# Recognition of a DUF6455 protein by a helical minibinder

A surface that mixes hydrocarbon side chains with charged ones poses a problem of desolvation. Burying its nonpolar atoms is favorable, but each polar group stripped of water needs a new partner. The largely helical site on the DUF6455 family protein from Tateyamaria sp. posed this problem to a 76-residue minibinder.

Target sequence: MTTNRLKLFAGIVDQMAHTRGVDLEQAALRGDISTDDISDLVLRCAECTQTQTCQNWLVDQVGTVSDTPRYCRNAHAFRALALASARDT

Starting binder sequence: NRERYREKALIIFIFYARKFKNATGNDDDDDDIKKAVEAIEKHVFAILKKLIGDEDFARELLEELYEEMIEIYKDL

Predicted complex (target, then binder):
Amino acid sequence: MTTNRLKLFAGIVDQMAHTRGVDLEQAALRGDISTDDISDLVLRCAECTQTQTCQNWLVDQVGTVSDTPRYCRNAHAFRALALASARDT
Amino acid sequence: NRERYREKALIIFIFYARKFKNATGNDDDDDDIKKAVEAIEKHVFAILKKLIGDEDFARELLEELYEEMIEIYKDL
């Protein structure tokens, strides 16, 4: 995968985490996720066939949402992180 | 698989580079950019050694990626 695609999917993962109220940098500092696990989120996101639909959805979001889109390959991971983040606040 | 580790290394680098830039602001000087990339690379190397279990492999991989990491950092 090209570097430009890696940057693209890293950005999408970060934005999707924010829609779930998760700051990945802070989650890693708390030990809720490792940096290797963050790399796995990005690689899994790169396998998605709905990237344009996802980017269009992200542009429209205001505030936090209760779940990711149904097609999100990282839905389970973001759900777990959102639960962990809520507990830490 | 070398390509998988290359991708993981660059993703981990991007994660730390964004964090580093947010903490220090923009680095405009080539020397400042090299210092930043080398500092971040040290953290990535520690992570890769553990993931791969092979220090020489991790070192050679990051040496191969050095110029790409410079270009990523400039472009963030």
């Amino acid at each position: 995968m090209t570097t430009n695609r890696l940057k693209l999917f890293a950005g999408i993962v970060d934005q999707m985490a924010h829609t779930r109220g998760v700051d990945l940098e802070q989650a890693a500092l708390r030990g809720d996720i490792s940096t290797d696990d963050i790399s796995d989120l990005v690689l899994r996101c790169a396998e998605c066939t709905q990237t344009q639909t996802c980017q269009n959805w992200l542009v429209d979001q205001v505030g936090t949402v209760s779940d990711t889109p149904r097609y999100c390959r990282n839905a389970h991971a973001f759900r777990a992180l959102a639960l962990a983040s809520a507990r830490d606040t | 698989n070398r390509e998988r580790y290359r991708e993981k290394a660059l993703i981990i680098f991007i994660f730390y580079a964004r964090k580093f830039k947010n903490a220090t602001g923009n680095d405009d000087d080539d020397d400042d950019i090299k210092k930043a990339v080398e500092a971040i690379e040290k953290h990535v190397f520690a992570i890769l050694k553990k993931l791969i279990g092979d220090e020489d492999f991790a070192r050679e991989l990051l040496e191969e990626l050095y110029e790409e990491m410079i270009e990523i950092y400039k472009d963030l």

Each variant was made from, and compared with, the template, meaning the best design up to that point. All structures, and all effects of changes on binding, were computed rather than measured.

In the starting model, the binder's first helix supplied most of the interface, reaching from the target's N-terminal Met1 across Leu6, Val42 and Leu43 to Leu24 and Ile38. Its second helix touched target Asp36, and its third met target Thr3 and Lys7.

## Arg6Val

Replacing binder Arg6 with valine reduced predicted binding. From the first helix, the arginine had donated a hydrogen bond to the backbone of target Met1, whereas the short, nonpolar valine found no lasting partner. A new salt bridge between binder Arg18 and target Asp14 apparently did not compensate.

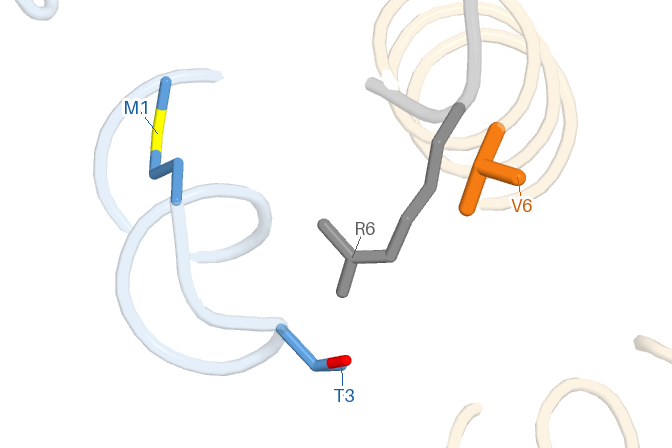
Arg6Val is shown near target Met1 and Thr3, with the old side chain gray, the new one orange and target residues blue. Only one of the repeated predictions is pictured each time, with dashes for its possible hydrogen bonds; some don't hold up in repeat predictions, and the text doesn't count them.

## Arg18Lys

Predicted binding improved with Arg18Lys, and this variant became the template. The arginine, farther along the first helix, had only grazed target Lys7, Ala10 and Gly11, and the lysine formed no persistent contact. The contacts therefore did not explain the gain.

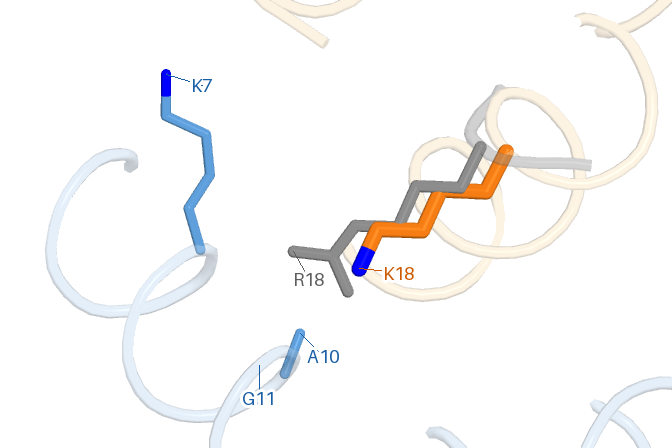
Arg18Lys is shown with target Lys7, Ala10 and Gly11.

## Arg4Glu

The charge reversal Arg4Glu greatly reduced predicted binding. Binder Arg4, early in the first helix, had rested against target Leu43. Glutamate gave up that contact, and binder Lys8 lost its hydrogen bond to target Ser39. A carboxylate was probably also unwelcome near the acidic target residues Asp40 and Glu47.

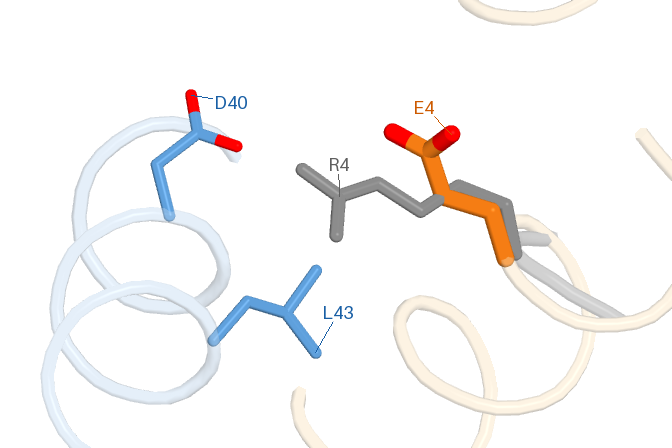
Arg4Glu is shown with target Asp40 and Leu43.

## Glu3Gln and Glu68Leu

Together, Glu3Gln and Glu68Leu reduced predicted binding. In the binder's third helix, leucine still lay against target Thr3 but could not hydrogen bond to it as glutamate had. In the first helix, Gln3 lost the bond that Glu3 had made to the target Met1 backbone, and binder Arg6 let go of that backbone too. The cost could not be divided between the changes.

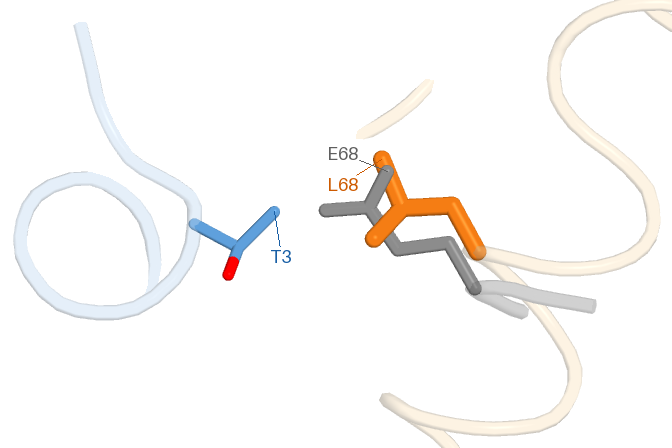
Glu68Leu is shown beside target Thr3.

## Arg6Leu

With Arg6Leu, predicted binding was sharply reduced. In this template, binder Arg6 hydrogen bonded to target Thr3 as well as to the Met1 backbone, and leucine engaged neither. As with valine, the likely difficulty was that a hydrocarbon had nothing to donate to these polar groups.

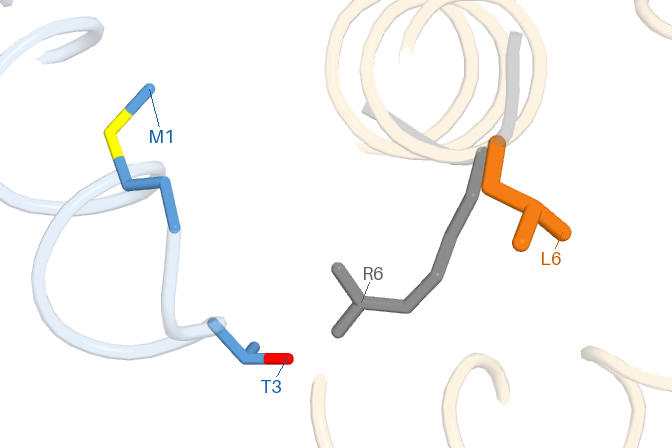
Arg6Leu is shown with target Met1 and Thr3.

## Lys8Tyr

Lys8Tyr brought a large reduction in predicted binding. This first-helix lysine had formed salt bridges with target Asp36 and Asp40, hydrogen bonded to Ser39 and lain along Leu43. Tyrosine covered much the same patch and donated a hydrogen bond to target Asp40, but a neutral ring seemed a poor substitute for a cation between carboxylates.

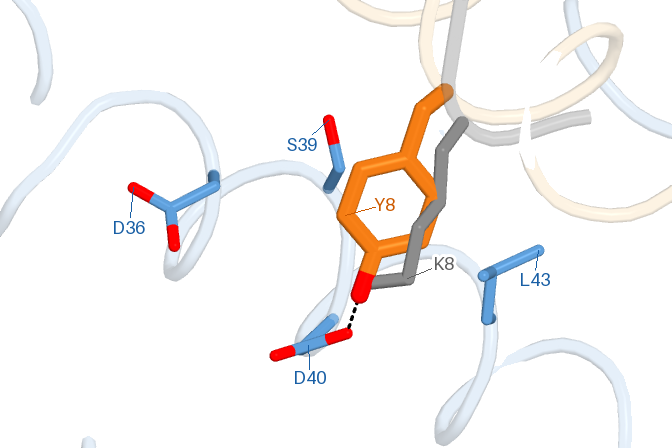
Lys8Tyr is shown among target Asp36, Ser39, Asp40 and Leu43.

## Arg4Thr and Lys8Arg

The variant combining Arg4Thr with Lys8Arg showed reduced predicted binding. Binder Arg8 reproduced the lysine's contacts, salt bridges included. Thr4, however, no longer reached target Leu43, and binder Leu51 lost its packing against target Asp36. This pattern suggested the removal of Arg4 as a cause, although a penalty from the bulkier Arg8 could not be excluded.

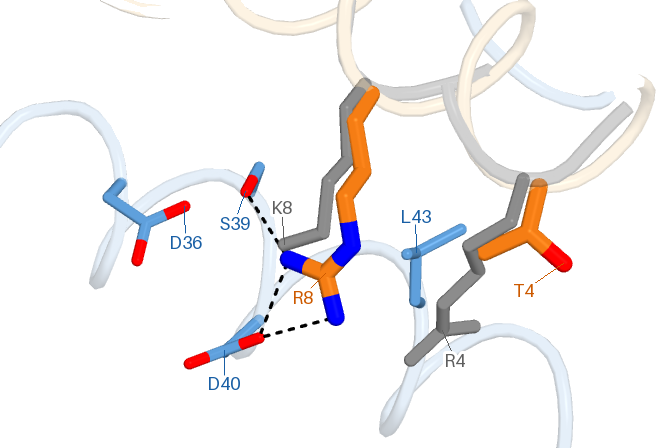
Lys8Arg and Arg4Thr are shown with target Asp36, Ser39, Asp40 and Leu43.

## Phe15Glu

Predicted binding was greatly reduced by Phe15Glu. The phenyl ring had projected from the binder's first helix into a patch formed by target Leu24, Glu25, Ala28, Thr35 and Ile38. Glutamate retained only the contact with Ile38. It probably both left nonpolar surface uncovered and placed a negative charge in a partly greasy, partly acidic setting.

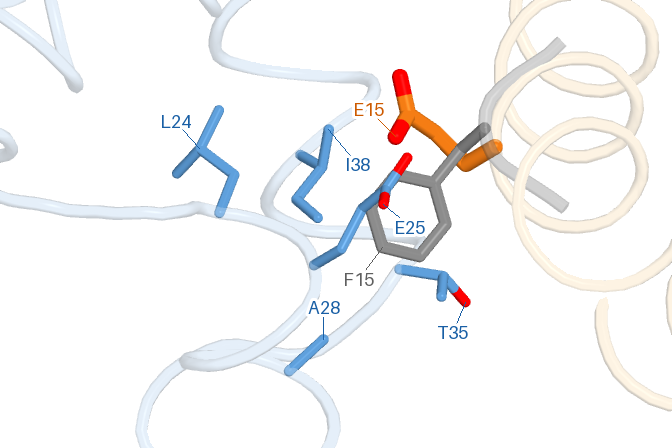
Phe15Glu is shown with target Leu24, Glu25, Ala28, Thr35 and Ile38.

## Arg6Lys

The change Arg6Lys reduced predicted binding. Lysine kept the charge but not the hydrogen bonds to target Met1 and Thr3. Binder Glu3 also lost its bond to Met1, and binder Glu7 its packing against target Leu6. Taken with valine and leucine, this implied that the reach and hydrogen-bonding geometry of arginine mattered beyond its charge.

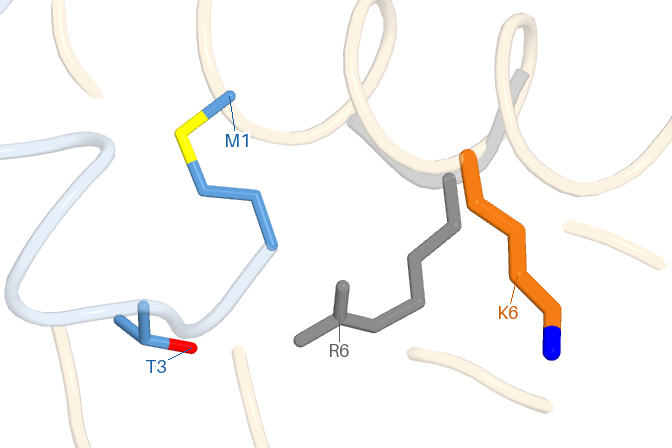
Arg6Lys is shown with target Met1 and Thr3.

## Lys8Ile and Ile11Val

Lys8Ile with Ile11Val left predicted binding essentially unchanged, and the template was retained. The binder settled into a different position. Its Ile8 left the lysine's acidic partners for target Thr35 and Ile38, while Val11 met target Ala10, Ile38 and Val42, where Ile11 had covered Leu6, Ser39, Val42 and Leu43.

Binder Ile12, Ile14 and Phe15 gained nonpolar contacts, and binder Glu3 and Arg6 released target Met1. New packing may thus have offset the lost polar interactions, a reminder that similar outcomes can conceal different interfaces.

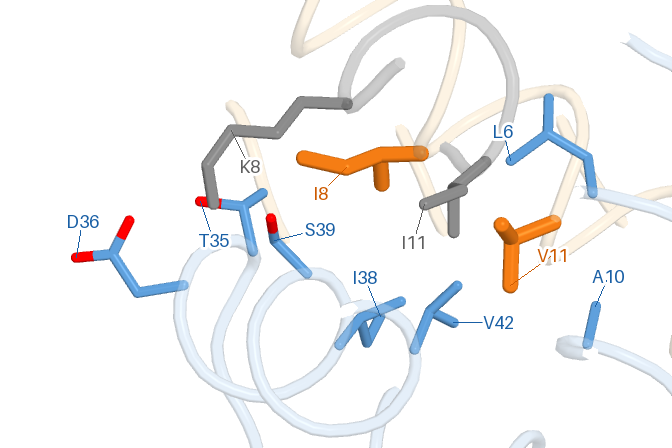
Ile11Val and Lys8Ile are shown with target Leu6, Ala10, Thr35, Asp36, Ile38, Ser39 and Val42.

## Glu3Gln and Arg4Lys

Pairing Glu3Gln with Arg4Lys reduced predicted binding. Binder Lys4 only skimmed target Leu43, against which arginine had packed, and binder positions 3 and 6 again lost their hydrogen bonds to the target Met1 backbone. Either loss could have contributed, so even these conservative replacements were not interchangeable with the original pair.

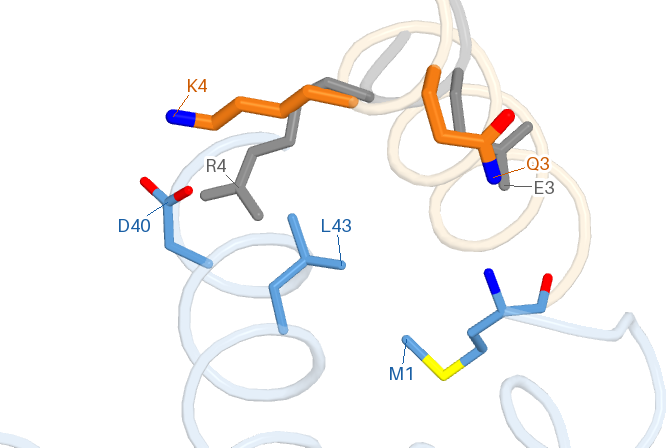
Arg4Lys and Glu3Gln are shown with target Met1, Asp40 and Leu43.

## Phe15Tyr and Lys19Ile

Phe15Tyr and Lys19Ile jointly improved predicted binding, and both entered the template. Tyrosine kept the ring against target Leu24 and Ile38, gave up Glu25, Ala28 and Thr35, and formed hydrogen bonds to target Asp14 and the Ala10 backbone. One helical turn away, binder Ile19 preserved the lysine's packing against target Glu25 and extended it to Leu29.

Binder Lys18 now formed a salt bridge with target Asp14, and binder Ile12 met target Asp36. A hydroxyl-bearing ring plausibly suited the polar rim of this patch, as isoleucine suited Leu29, but neither change was tested alone.

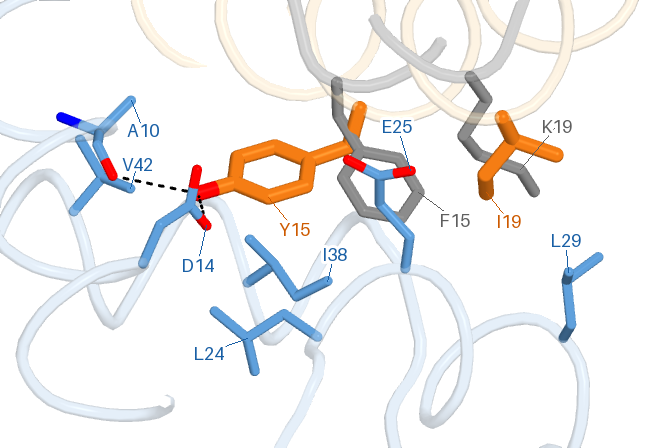
Phe15Tyr and Lys19Ile are shown with target Ala10, Asp14, Leu24, Glu25, Leu29, Ile38 and Val42.

## Tyr16Leu

Tyr16Leu improved predicted binding and was carried forward. Both side chains lay against target Thr35 from the first helix, and the only other difference was the loss of the hydrogen bond from binder Arg6 to target Thr3. The contacts offered no clear reason for the improvement.

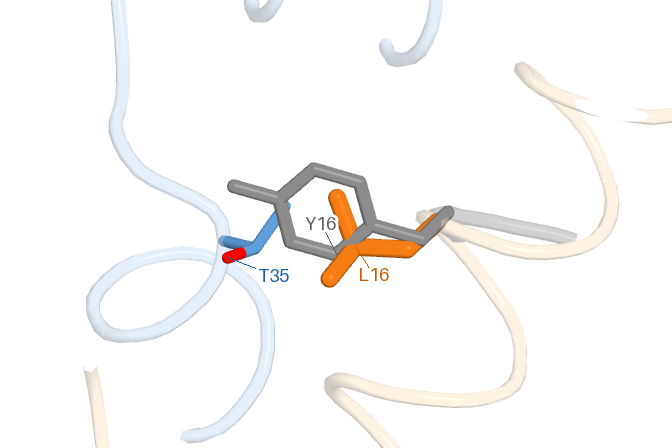
Tyr16Leu is shown beside target Thr35.

## Lys18His

On introduction of Lys18His, predicted binding was strongly reduced. In this template, binder Lys18 formed salt bridges with target Asp14 and Glu25. Histidine, shorter and mostly neutral, merely brushed target Lys7 and Ala10. The binder also moved, so that its Arg4 lost packing with target Leu43 and a salt bridge to Glu47, and its Tyr15 lost the bond to target Ala10. The lysine had probably come to help hold the helix in register.

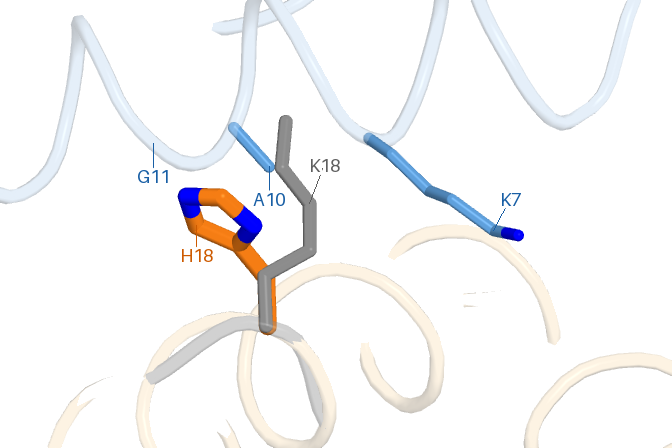
Lys18His is shown with target Lys7, Ala10 and Gly11, with the old binder laid onto the new pose.

## Ile47Arg

Ile47Arg, in the binder's second helix, reduced predicted binding. Isoleucine had made only glancing contact with target Thr35 and Asp36, whereas arginine formed a hydrogen bond to Thr35. The added bond did not account for the result; the cost of desolvating a charge without forming a salt bridge may have outweighed it.

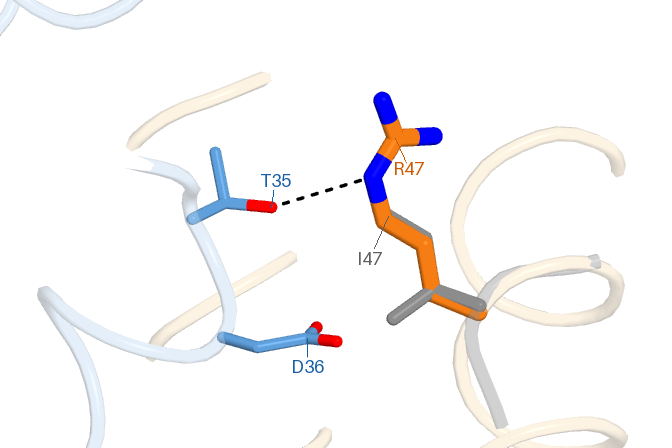
Ile47Arg is shown with target Thr35 and Asp36.

## Glu3Gln and Leu51Met

Predicted binding was about the same after Glu3Gln and Leu51Met, which were not adopted. From the second helix, methionine lay against target Asp36 much as leucine had. Binder positions 3 and 6 lost their hydrogen bonds to target Met1, and binder Arg4 its salt bridge to target Glu47. Either those interactions mattered little in this template or methionine compensated for them.

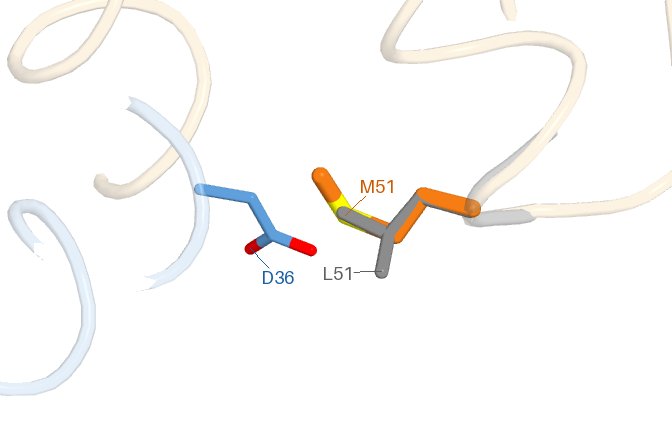
Leu51Met is shown beside target Asp36.

## The resulting design

The best design overall carried Phe15Tyr, Tyr16Leu, Arg18Lys and Lys19Ile, all within a short stretch of the first helix. Its predicted binding was greatly improved over the start, and its interface was modelled with confidence.

Final binder sequence: NRERYREKALIIFIYLAKIFKNATGNDDDDDDIKKAVEAIEKHVFAILKKLIGDEDFARELLEELYEEMIEIYKDL

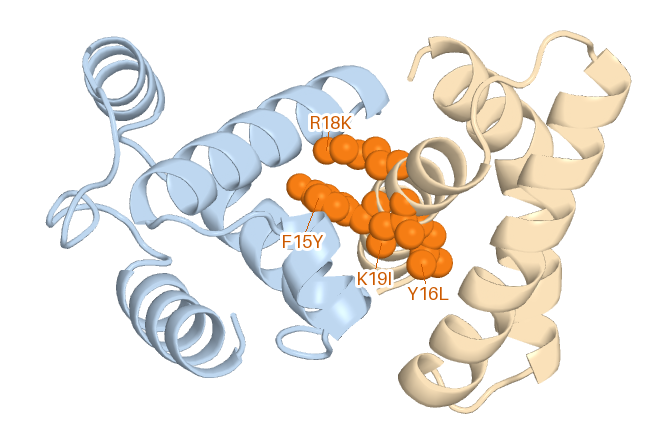
The whole final complex is shown with the target pale blue, the binder pale orange and the side chains that differ from the start as orange spheres.

## What the target asked of a binder

The predictions favored a helix with a nonpolar center and polar anchors on either side. Binder Leu10 and Ile11 together covered target Leu6, Val42 and Leu43. Position 15 favored an aromatic ring, best as tyrosine accompanied by isoleucine at 19, and position 16 favored leucine over tyrosine. Lysines at binder positions 8 and 18 matched the target's Asp36/Asp40 and Asp14/Glu25 pairs. Arginine was preferred at 4 and 6, while binder Glu3, Glu7 and Glu68 hydrogen bonded to the target's N-terminal residues.

The predictions disfavored acids at binder positions 4 and 15, aliphatic residues or lysine at 6, tyrosine at 8, histidine at 18 and arginine at 47. Removing the charge at 8 was tolerated only alongside Ile11Val, in a repositioned complex, and brought no predicted gain.